Scientist: The target is a group II intron maturase-specific domain-containing protein from Desulfobacter, possibly just one domain of it: MRRSPRSGKWYPHTEPSKRSVERIKATVKRLTHRRRTPISVPNLIDEINYAIQGWSAYFHYKHSTKVLARVKWFTEERVRKHLCVRHKVRTRTNGYKRFSTDFLYNKLYLYRIPTYAKWKRA

The starting design is a 68-residue minibinder: QDEEEEEEIFEEIKEAFMALYFEFEDDIEEEARKQGLSEEEEDEIEDRFMEFFFDRFMEALEAALEEQ

This is the structural model for those sequences.
């Protein structure tokens, strides 16, 4: 595991590479694939959390806010799409009402990638 | 306090964008079915649309934050 360079410098540039972003998105997409509906939701969330927590640990979020927000949104949407498929929720609008952002984080305990509390500059 | 305001702005803008996003995604799924696309092809189109929509969302968010 590579440490964030923040500890050694004032606001160092630690933005994830395009390849790193593509890899975490591919991982989340694989974990949320339609074929994985037999996996219990708690176990699915645990696998996703392990992946995104590990991925986000390499980056100082003050310099990576947009990229972290992109991965955060992608993860939320993939989880919501997966839940819609497994629970046969026919429209994404109804899926958003049933599997709201609050539901994902506060009922399913999806890891909330830190993005907004760190948009302030030093 | 400013962090709470920025988070509230983000969530409000996100909610508005997601409401529109899901209406369009339902249309994408129907069109994919009419054209006979595979699940992989449809998933790729939806992911690309999500990326486009996210970029528009981030532009709106940045503009809103610059207004404060």
């Amino acid at each position: 595991m590579r440490r964030s360079p923040r500890s050694g410098k004032w606001y160092p540039h630690t933005e994830p590479s395009k390849r790193s972003v593509e890899r975490i998105k591919a991982t989340v997409k694989r974990l949320t694939h339609r074929r994985r509906t037999p996996i219990s939701v708690p176990n699915l969330i645990d696998e996703i959390n392990y992946a995104i927590q590990g991925w986000s640990a390499y980056f100082h979020y003050k310099h990576s806010t947009k990229v972290l927000a992109r991965v955060k949104w992608f993860t939320e949407e993939r989880v919501r799409k997966h839940l819609c498929v497994r629970h046969k929720v026919r429209t994404r609008t109804n899926g958003y009402k049933r599997f709201s952002t609050d539901f994902l984080y506060n009922k399913l305990y999806l890891y909330r990638i830190p993005t907004y509390a760190k948009w302030k500059r030093a | 306090q400013d962090e709470e305001e920025e988070e509230e702005i983000f969530e409000e803008i996100k909610e508005a964008f997601m409401a529109l996003y899901f209406e369009f995604e339902d249309d994408i799924e129907e069109e994919a079915r009419k054209q006979g696309l595979s699940e992989e092809e449809e998933d790729e189109i939806e992911d690309r649309f999500m990326e486009f929509f996210f970029d528009r969302f981030m532009e709106a968010l940045e503009a809103a934050l610059e207004e404060q």

Where does it sit?

Colleague: Its two helices cover the target's W73, F74 and Y96 and reach Y116 and W119 in a loop. Acidic binder residues meet a basic rim that includes the target's K29, R70, K81 and R92. These structures and every outcome are a model's predictions, not laboratory measurements.

Scientist: Each step is compared with the best design so far, the parent sequence. What about E3D with D26N? In helix 1, E3 grazes the target's A117, while D26 rests on its T91 and hydrogen-bonds to its R92 backbone.

Colleague: The pair is predicted to be harmless. D3 has no steady contact and N26 only brushes R92, so that hydrogen bond seems dispensable here. The parent sequence stays.

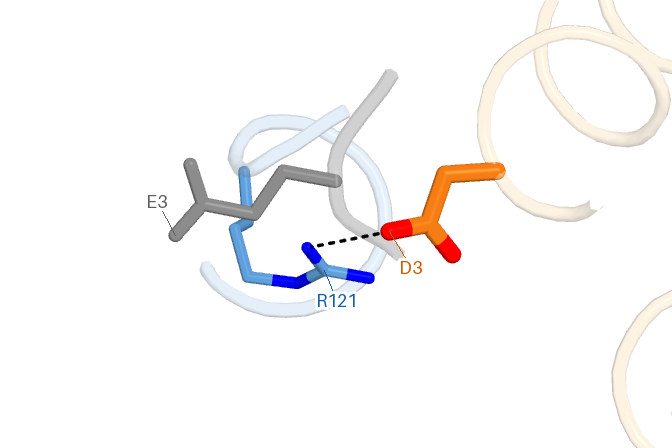
E3D near the target's R121, with the old binder overlaid on the new pose; old side chains are gray, new ones orange and target residues blue. Here and below, any dashes link polar atoms that lie close in one sampled model; some don't hold up in repeat predictions, and the text doesn't count them.

Scientist: And F22W with F54L? F22 in helix 1 touches the target's E77, R80, R92 and Y96; F54 in helix 2 covers its A69, R70 and W73.

Colleague: Predicted binding is about level, and neither is kept. The pose shifts, with W22 hydrogen-bonding to the target's E77 and L54 meeting its W73 and F74. Gains and losses may cancel.

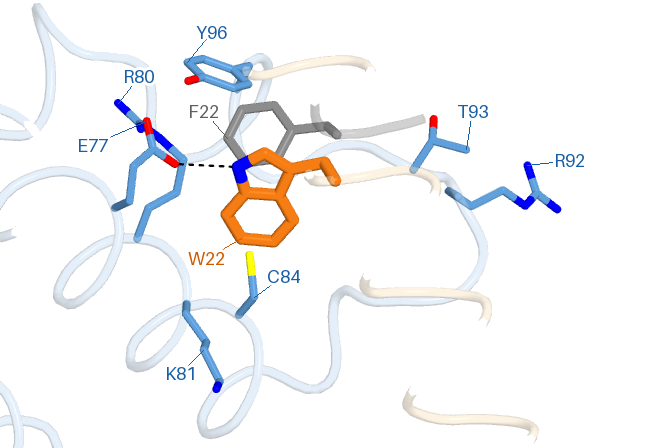
F22W among the target's E77, R80, C84, R92 and Y96.

Scientist: E23M and E25D? In helix 1, E23 skims the target's T93, and E25 forms a salt bridge with its R92.

Colleague: They score alongside the parent sequence, which stays. M23 finds no steady partner, while the shorter D25 preserves the charge and the bridge.

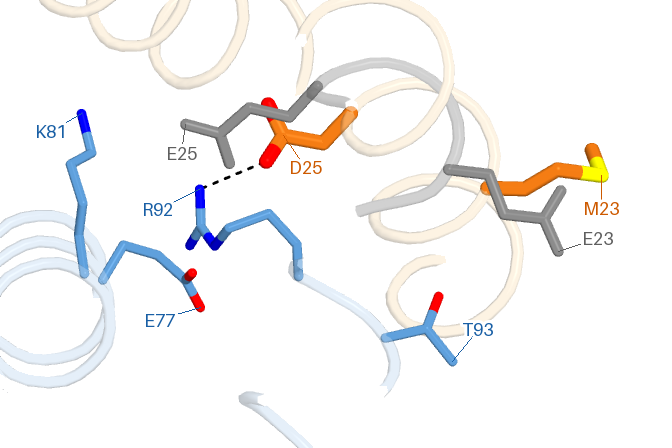
E25D and E23M near the target's R92 and T93.

Scientist: What does D2N do? D2, at the start of helix 1, has no steady target contact.

Colleague: It is predicted to be harmless and is left behind. N2 makes no lasting contact either, so this charge probably matters little.

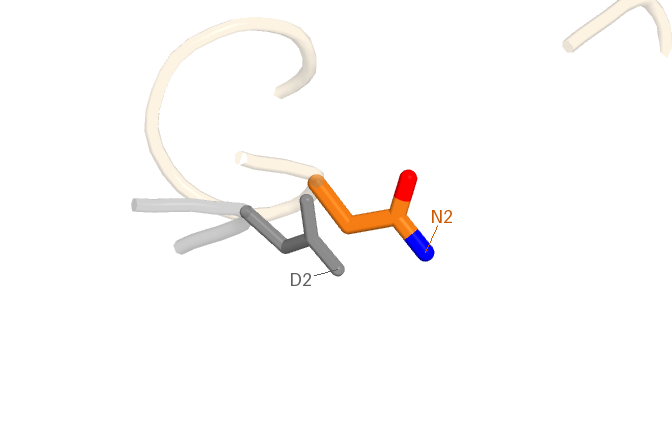
D2N, with the old binder overlaid on the new pose and no target residue close enough to draw.

Scientist: Now E62Q and E66A, in helix 2. E62 bridges to the target's K66, while the binder's E66 has no stable partner.

Colleague: This step is predicted to improve binding, and both swaps enter the parent sequence. Neither new residue touches the target steadily, so the contacts don't explain the gain. Alanine suits helices, which might contribute, but the swaps aren't separated.

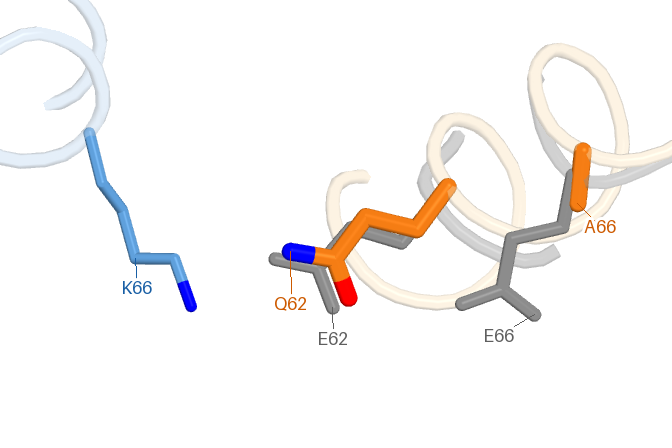
E62Q and E66A near the target's K66.

Scientist: How about E3T with F10M? In this parent sequence E3 brushes the target's K118, and F10, also in helix 1, has no steady contact.

Colleague: They are predicted to impair binding severely and are dropped. The model cannot place the binder with confidence. Threonine is a poor helix former, and the F10 ring may support the binder's fold, but either explanation is a guess.

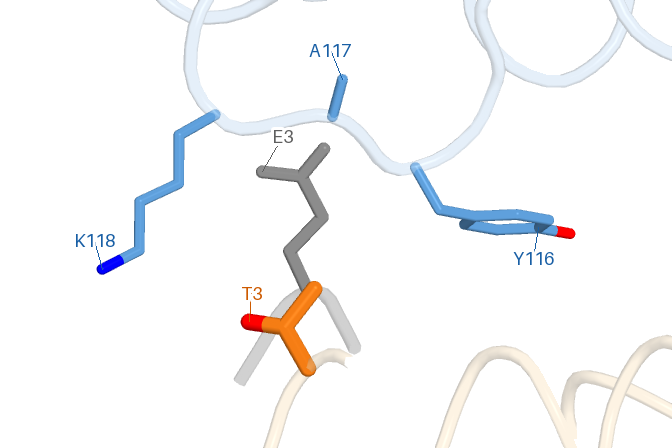
E3T near the target's Y116, A117 and K118, with the variant overlaid on the earlier pose.

Scientist: E7L and E29K? In helix 1, E7 currently lacks a steady partner, and E29 bridges to the target's R92.

Colleague: The variant scores below the parent sequence and is discarded. In a shifted pose, L7 settles against the target's T65, T115 and Y116, while the binder's K29 just reaches the target's R90. The binder's Y21 and F22 leave the target's E77. Reversing a charge beside arginines could be the cost, though L7 may also pull the helix out of place.

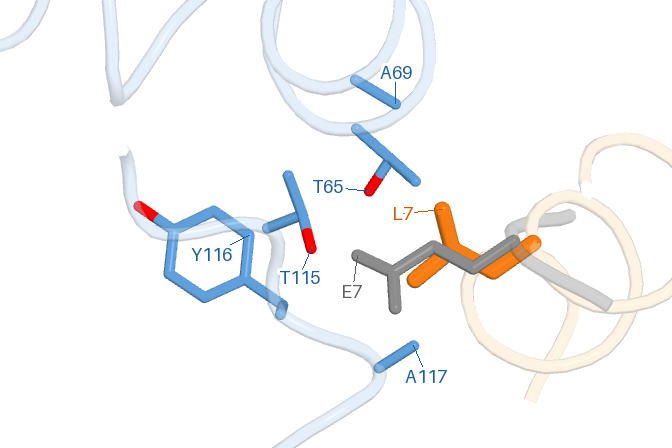
E7L by the target's T65, T115 and Y116, with the old binder overlaid on the new pose.

Scientist: Take Y21M with F54M. Y21 in helix 1 lies against the target's E77, and F54 still covers its A69, R70 and W73.

Colleague: That is predicted to be very harmful, so the parent sequence stands. M21 has no steady contact, while M54 moves toward the target's F74 and E77 and retains W73. Since the earlier step with L54 was tolerated, I suspect the lost ring at 21, without being able to clear M54.

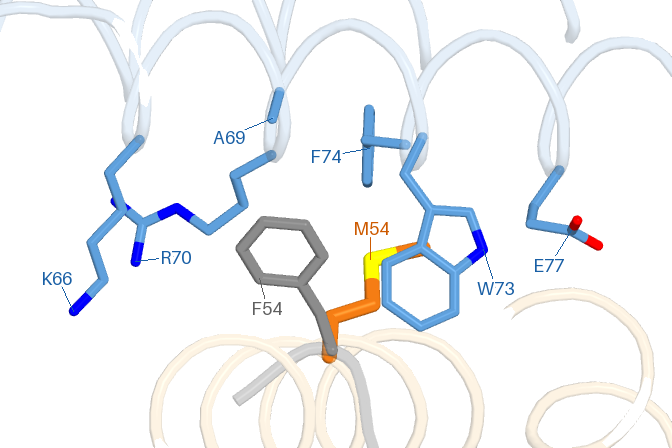
F54M among the target's A69, R70, W73, F74 and E77.

Scientist: And Y21L with E39A? Y21 has that same E77 contact, and E39 in helix 2 bridges to the target's R34.

Colleague: These score far below the parent sequence and aren't kept. Both contacts vanish, and the binder's F22 and D26 lose packing too. A ring at 21 may brace this stretch of helix, although the missing bridge could also count.

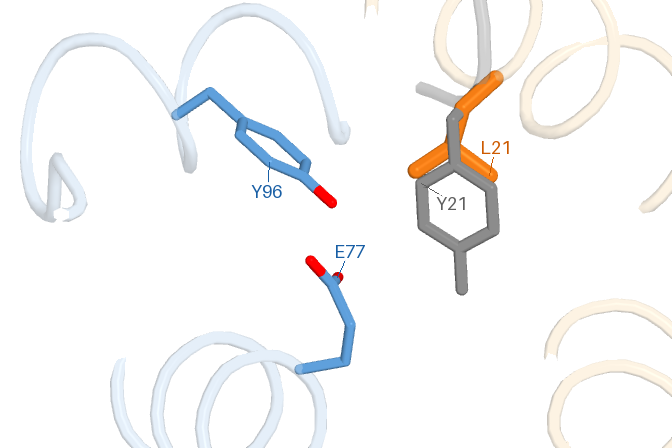
Y21L near the target's E77 and Y96.

Scientist: What about E3W alone, where E3 only brushes the target's K118?

Colleague: Predicted binding hardly moves, so E3 stays. W3 lies against the target's W119 and K120, but added contact at this helix tip apparently buys little.

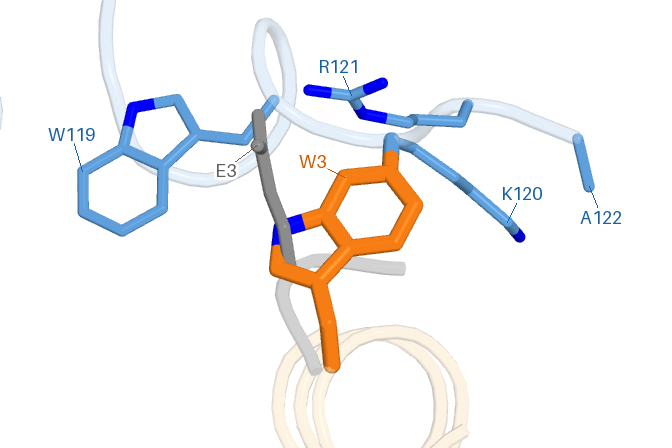
E3W beside the target's W119 and K120, with the old binder overlaid on the new pose.

Scientist: E23T? E23 still skims the target's T93.

Colleague: It is predicted to be harmless and isn't adopted. T23 makes the same glancing contact, suggesting a peripheral position.

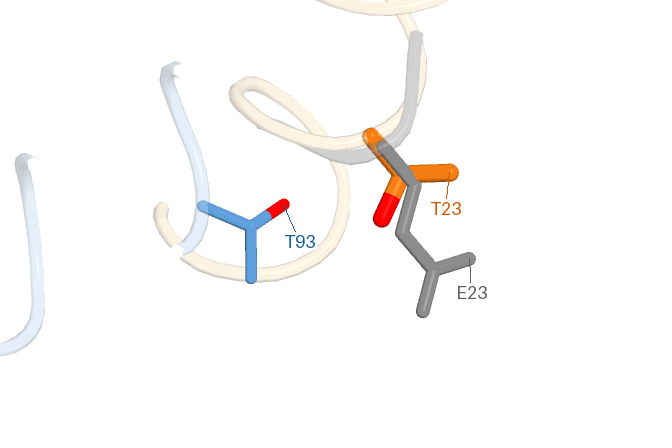
E23T near the target's T93.

Scientist: Then F57L, in helix 2, where F57 packs against the target's W73?

Colleague: The swap is predicted to be helpful and joins the parent sequence. L57 still meets W73, while the binder's K14 gains contact with that ring and its E7 with the target's Y116. A smaller hydrophobic side chain may let helix 1 settle closer.

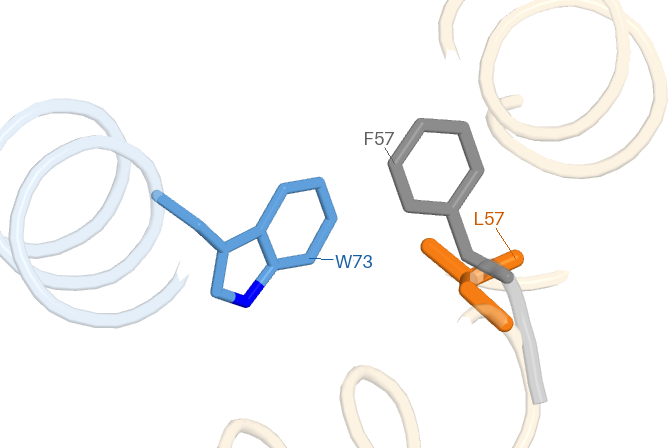
F57L against the target's W73.

Scientist: E46H and E51K? In helix 2, E46 bridges to the target's K81 and R92, and E51 to its K25 and R70.

Colleague: Together they are predicted to impair binding, and both are dropped. H46 hydrogen-bonds to R92, but those salt bridges are gone, and K51 puts a positive charge near R70. This basic rim probably prefers acids.

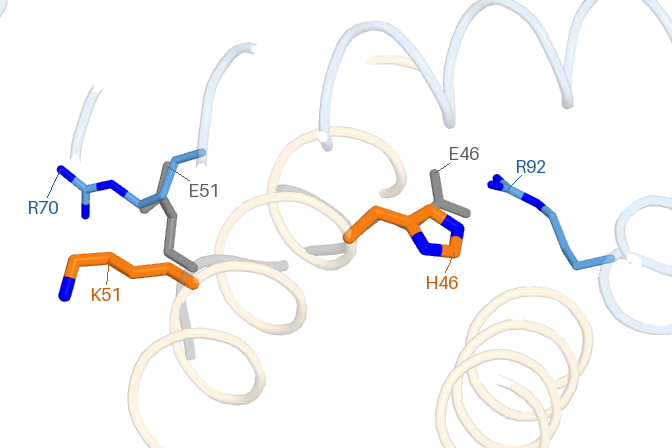
E51K and E46H near the target's R70 and R92, with the old binder overlaid on the new pose.

Scientist: How do E25V and M50L fare? E25 now rests on the target's R92 without a salt bridge. M50 in helix 2 touches its W73, F74 and E77, with a backbone hydrogen bond to W73.

Colleague: They score above the parent sequence and are carried forward. V25 still rests on R92, and L50 keeps the same packing partners without the hydrogen bond. Leucine may fill this aromatic patch with less flexibility than methionine, and valine may suit the hydrocarbon part of arginine. Either could be responsible.

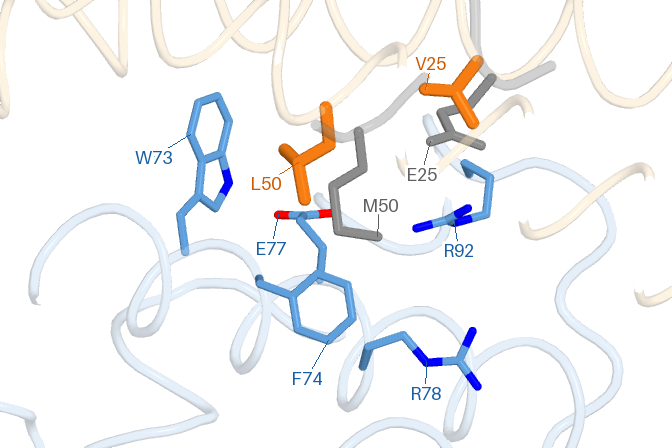
M50L and E25V with the target's W73, F74, E77 and R92.

Scientist: F53Y and M58F? In helix 2, F53 contacts the target's W73, and M58 its K66.

Colleague: The pair is predicted to be harmful and is set aside. Both new rings keep those partners, so the contacts say little about why. An added hydroxyl or extra bulk may fit poorly.

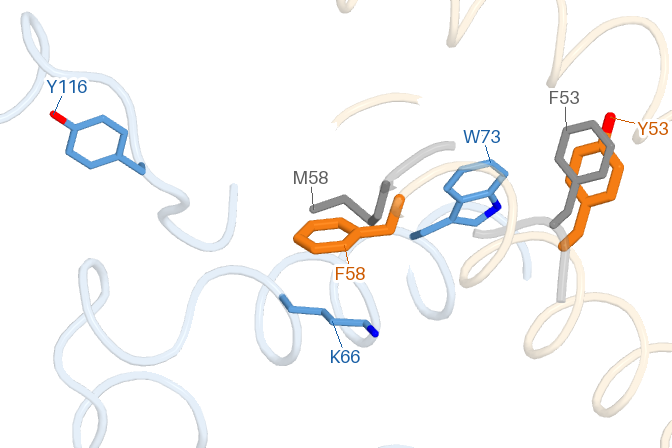
M58F and F53Y near the target's K66, W73 and Y116.

Scientist: What about F10Y with F22A? F10 has no steady contact, and F22 touches the target's E77, R92, T93 and Y96.

Colleague: This step is predicted to improve binding and becomes the parent sequence. Y10 reaches the target's W119, as do the binder's E6 and M58, while A22 retains R92 and Y96. Better engagement of the loop could explain it, as could relieved crowding at 22.

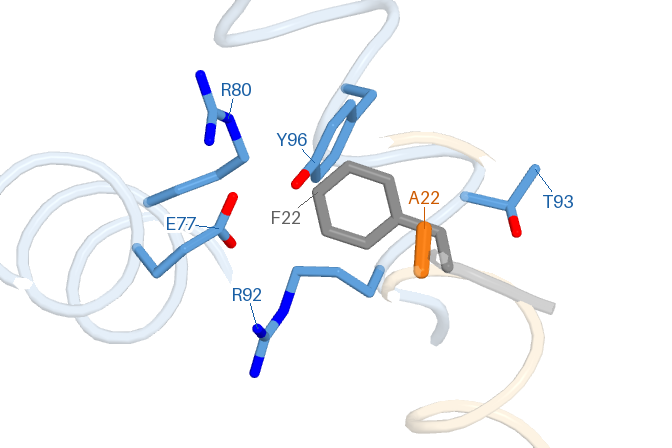
F22A near the target's E77, R92, T93 and Y96.

Scientist: And Y21F, with Y21 still against the target's E77?

Colleague: It scores level with the parent sequence, so Y21 stays. F21 keeps the contact. Taken with the methionine and leucine variants, this suggests the ring matters more than the hydroxyl.

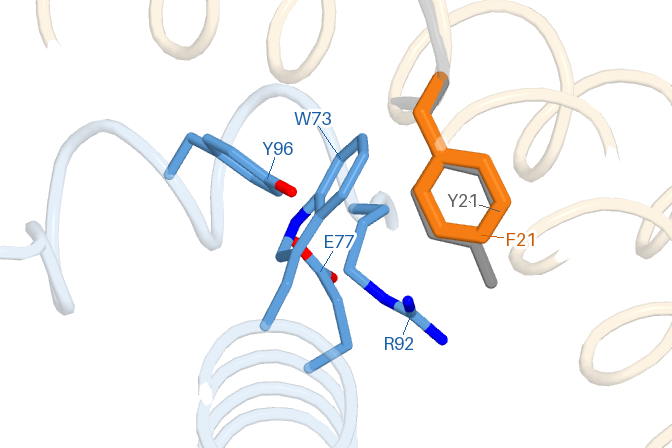
Y21F with the target's W73, E77, R92 and Y96.

Scientist: Which design comes out best overall?

Colleague: The one carrying F10Y, F22A, E25V, M50L, F57L, E62Q and E66A. It scores far above the start, with a confidently predicted interface: QDEEEEEEIYEEIKEAFMALYAEFVDDIEEEARKQGLSEEEEDEIEDRFLEFFFDRLMEALQAALAEQ

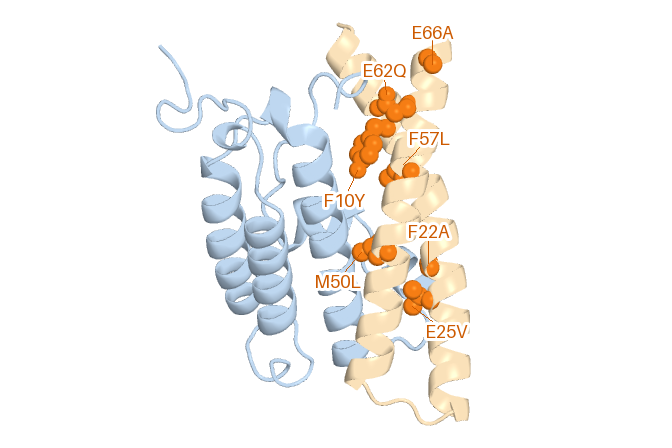
The whole final complex, with the target pale blue, the binder pale orange and side chains that differ from the start as orange spheres.

Scientist: So what does this target want from a binder?

Colleague: The predictions favor a closely fitted hydrophobic face around the target's W73, supplied by the binder's M18, L50, F53, F54 and L57. Bigger isn't always better, as leucine at 57 shows. They favor an aromatic ring at binder position 21 against the target's E77, while small nonpolar residues suffice at 22 and 25 beside its R92. The target's W119 is covered by the binder's Y10, M58, L61 and L65, with hydrogen bonds from E6, E7 and Q62.

Around that core, the predictions favor acids at binder positions 29, 46 and 51, facing the target's R92, K81 and R70; the binder's E39, D43, D47 and D55 add further salt bridges. Not every bridge is needed, as position 62 shows, and positions 2 and 23 look tolerant. The changes to avoid, all seen only in paired swaps, are lysine facing the basic rim, loss of the ring at 10 or 21, and tyrosine at 53 together with phenylalanine at 58.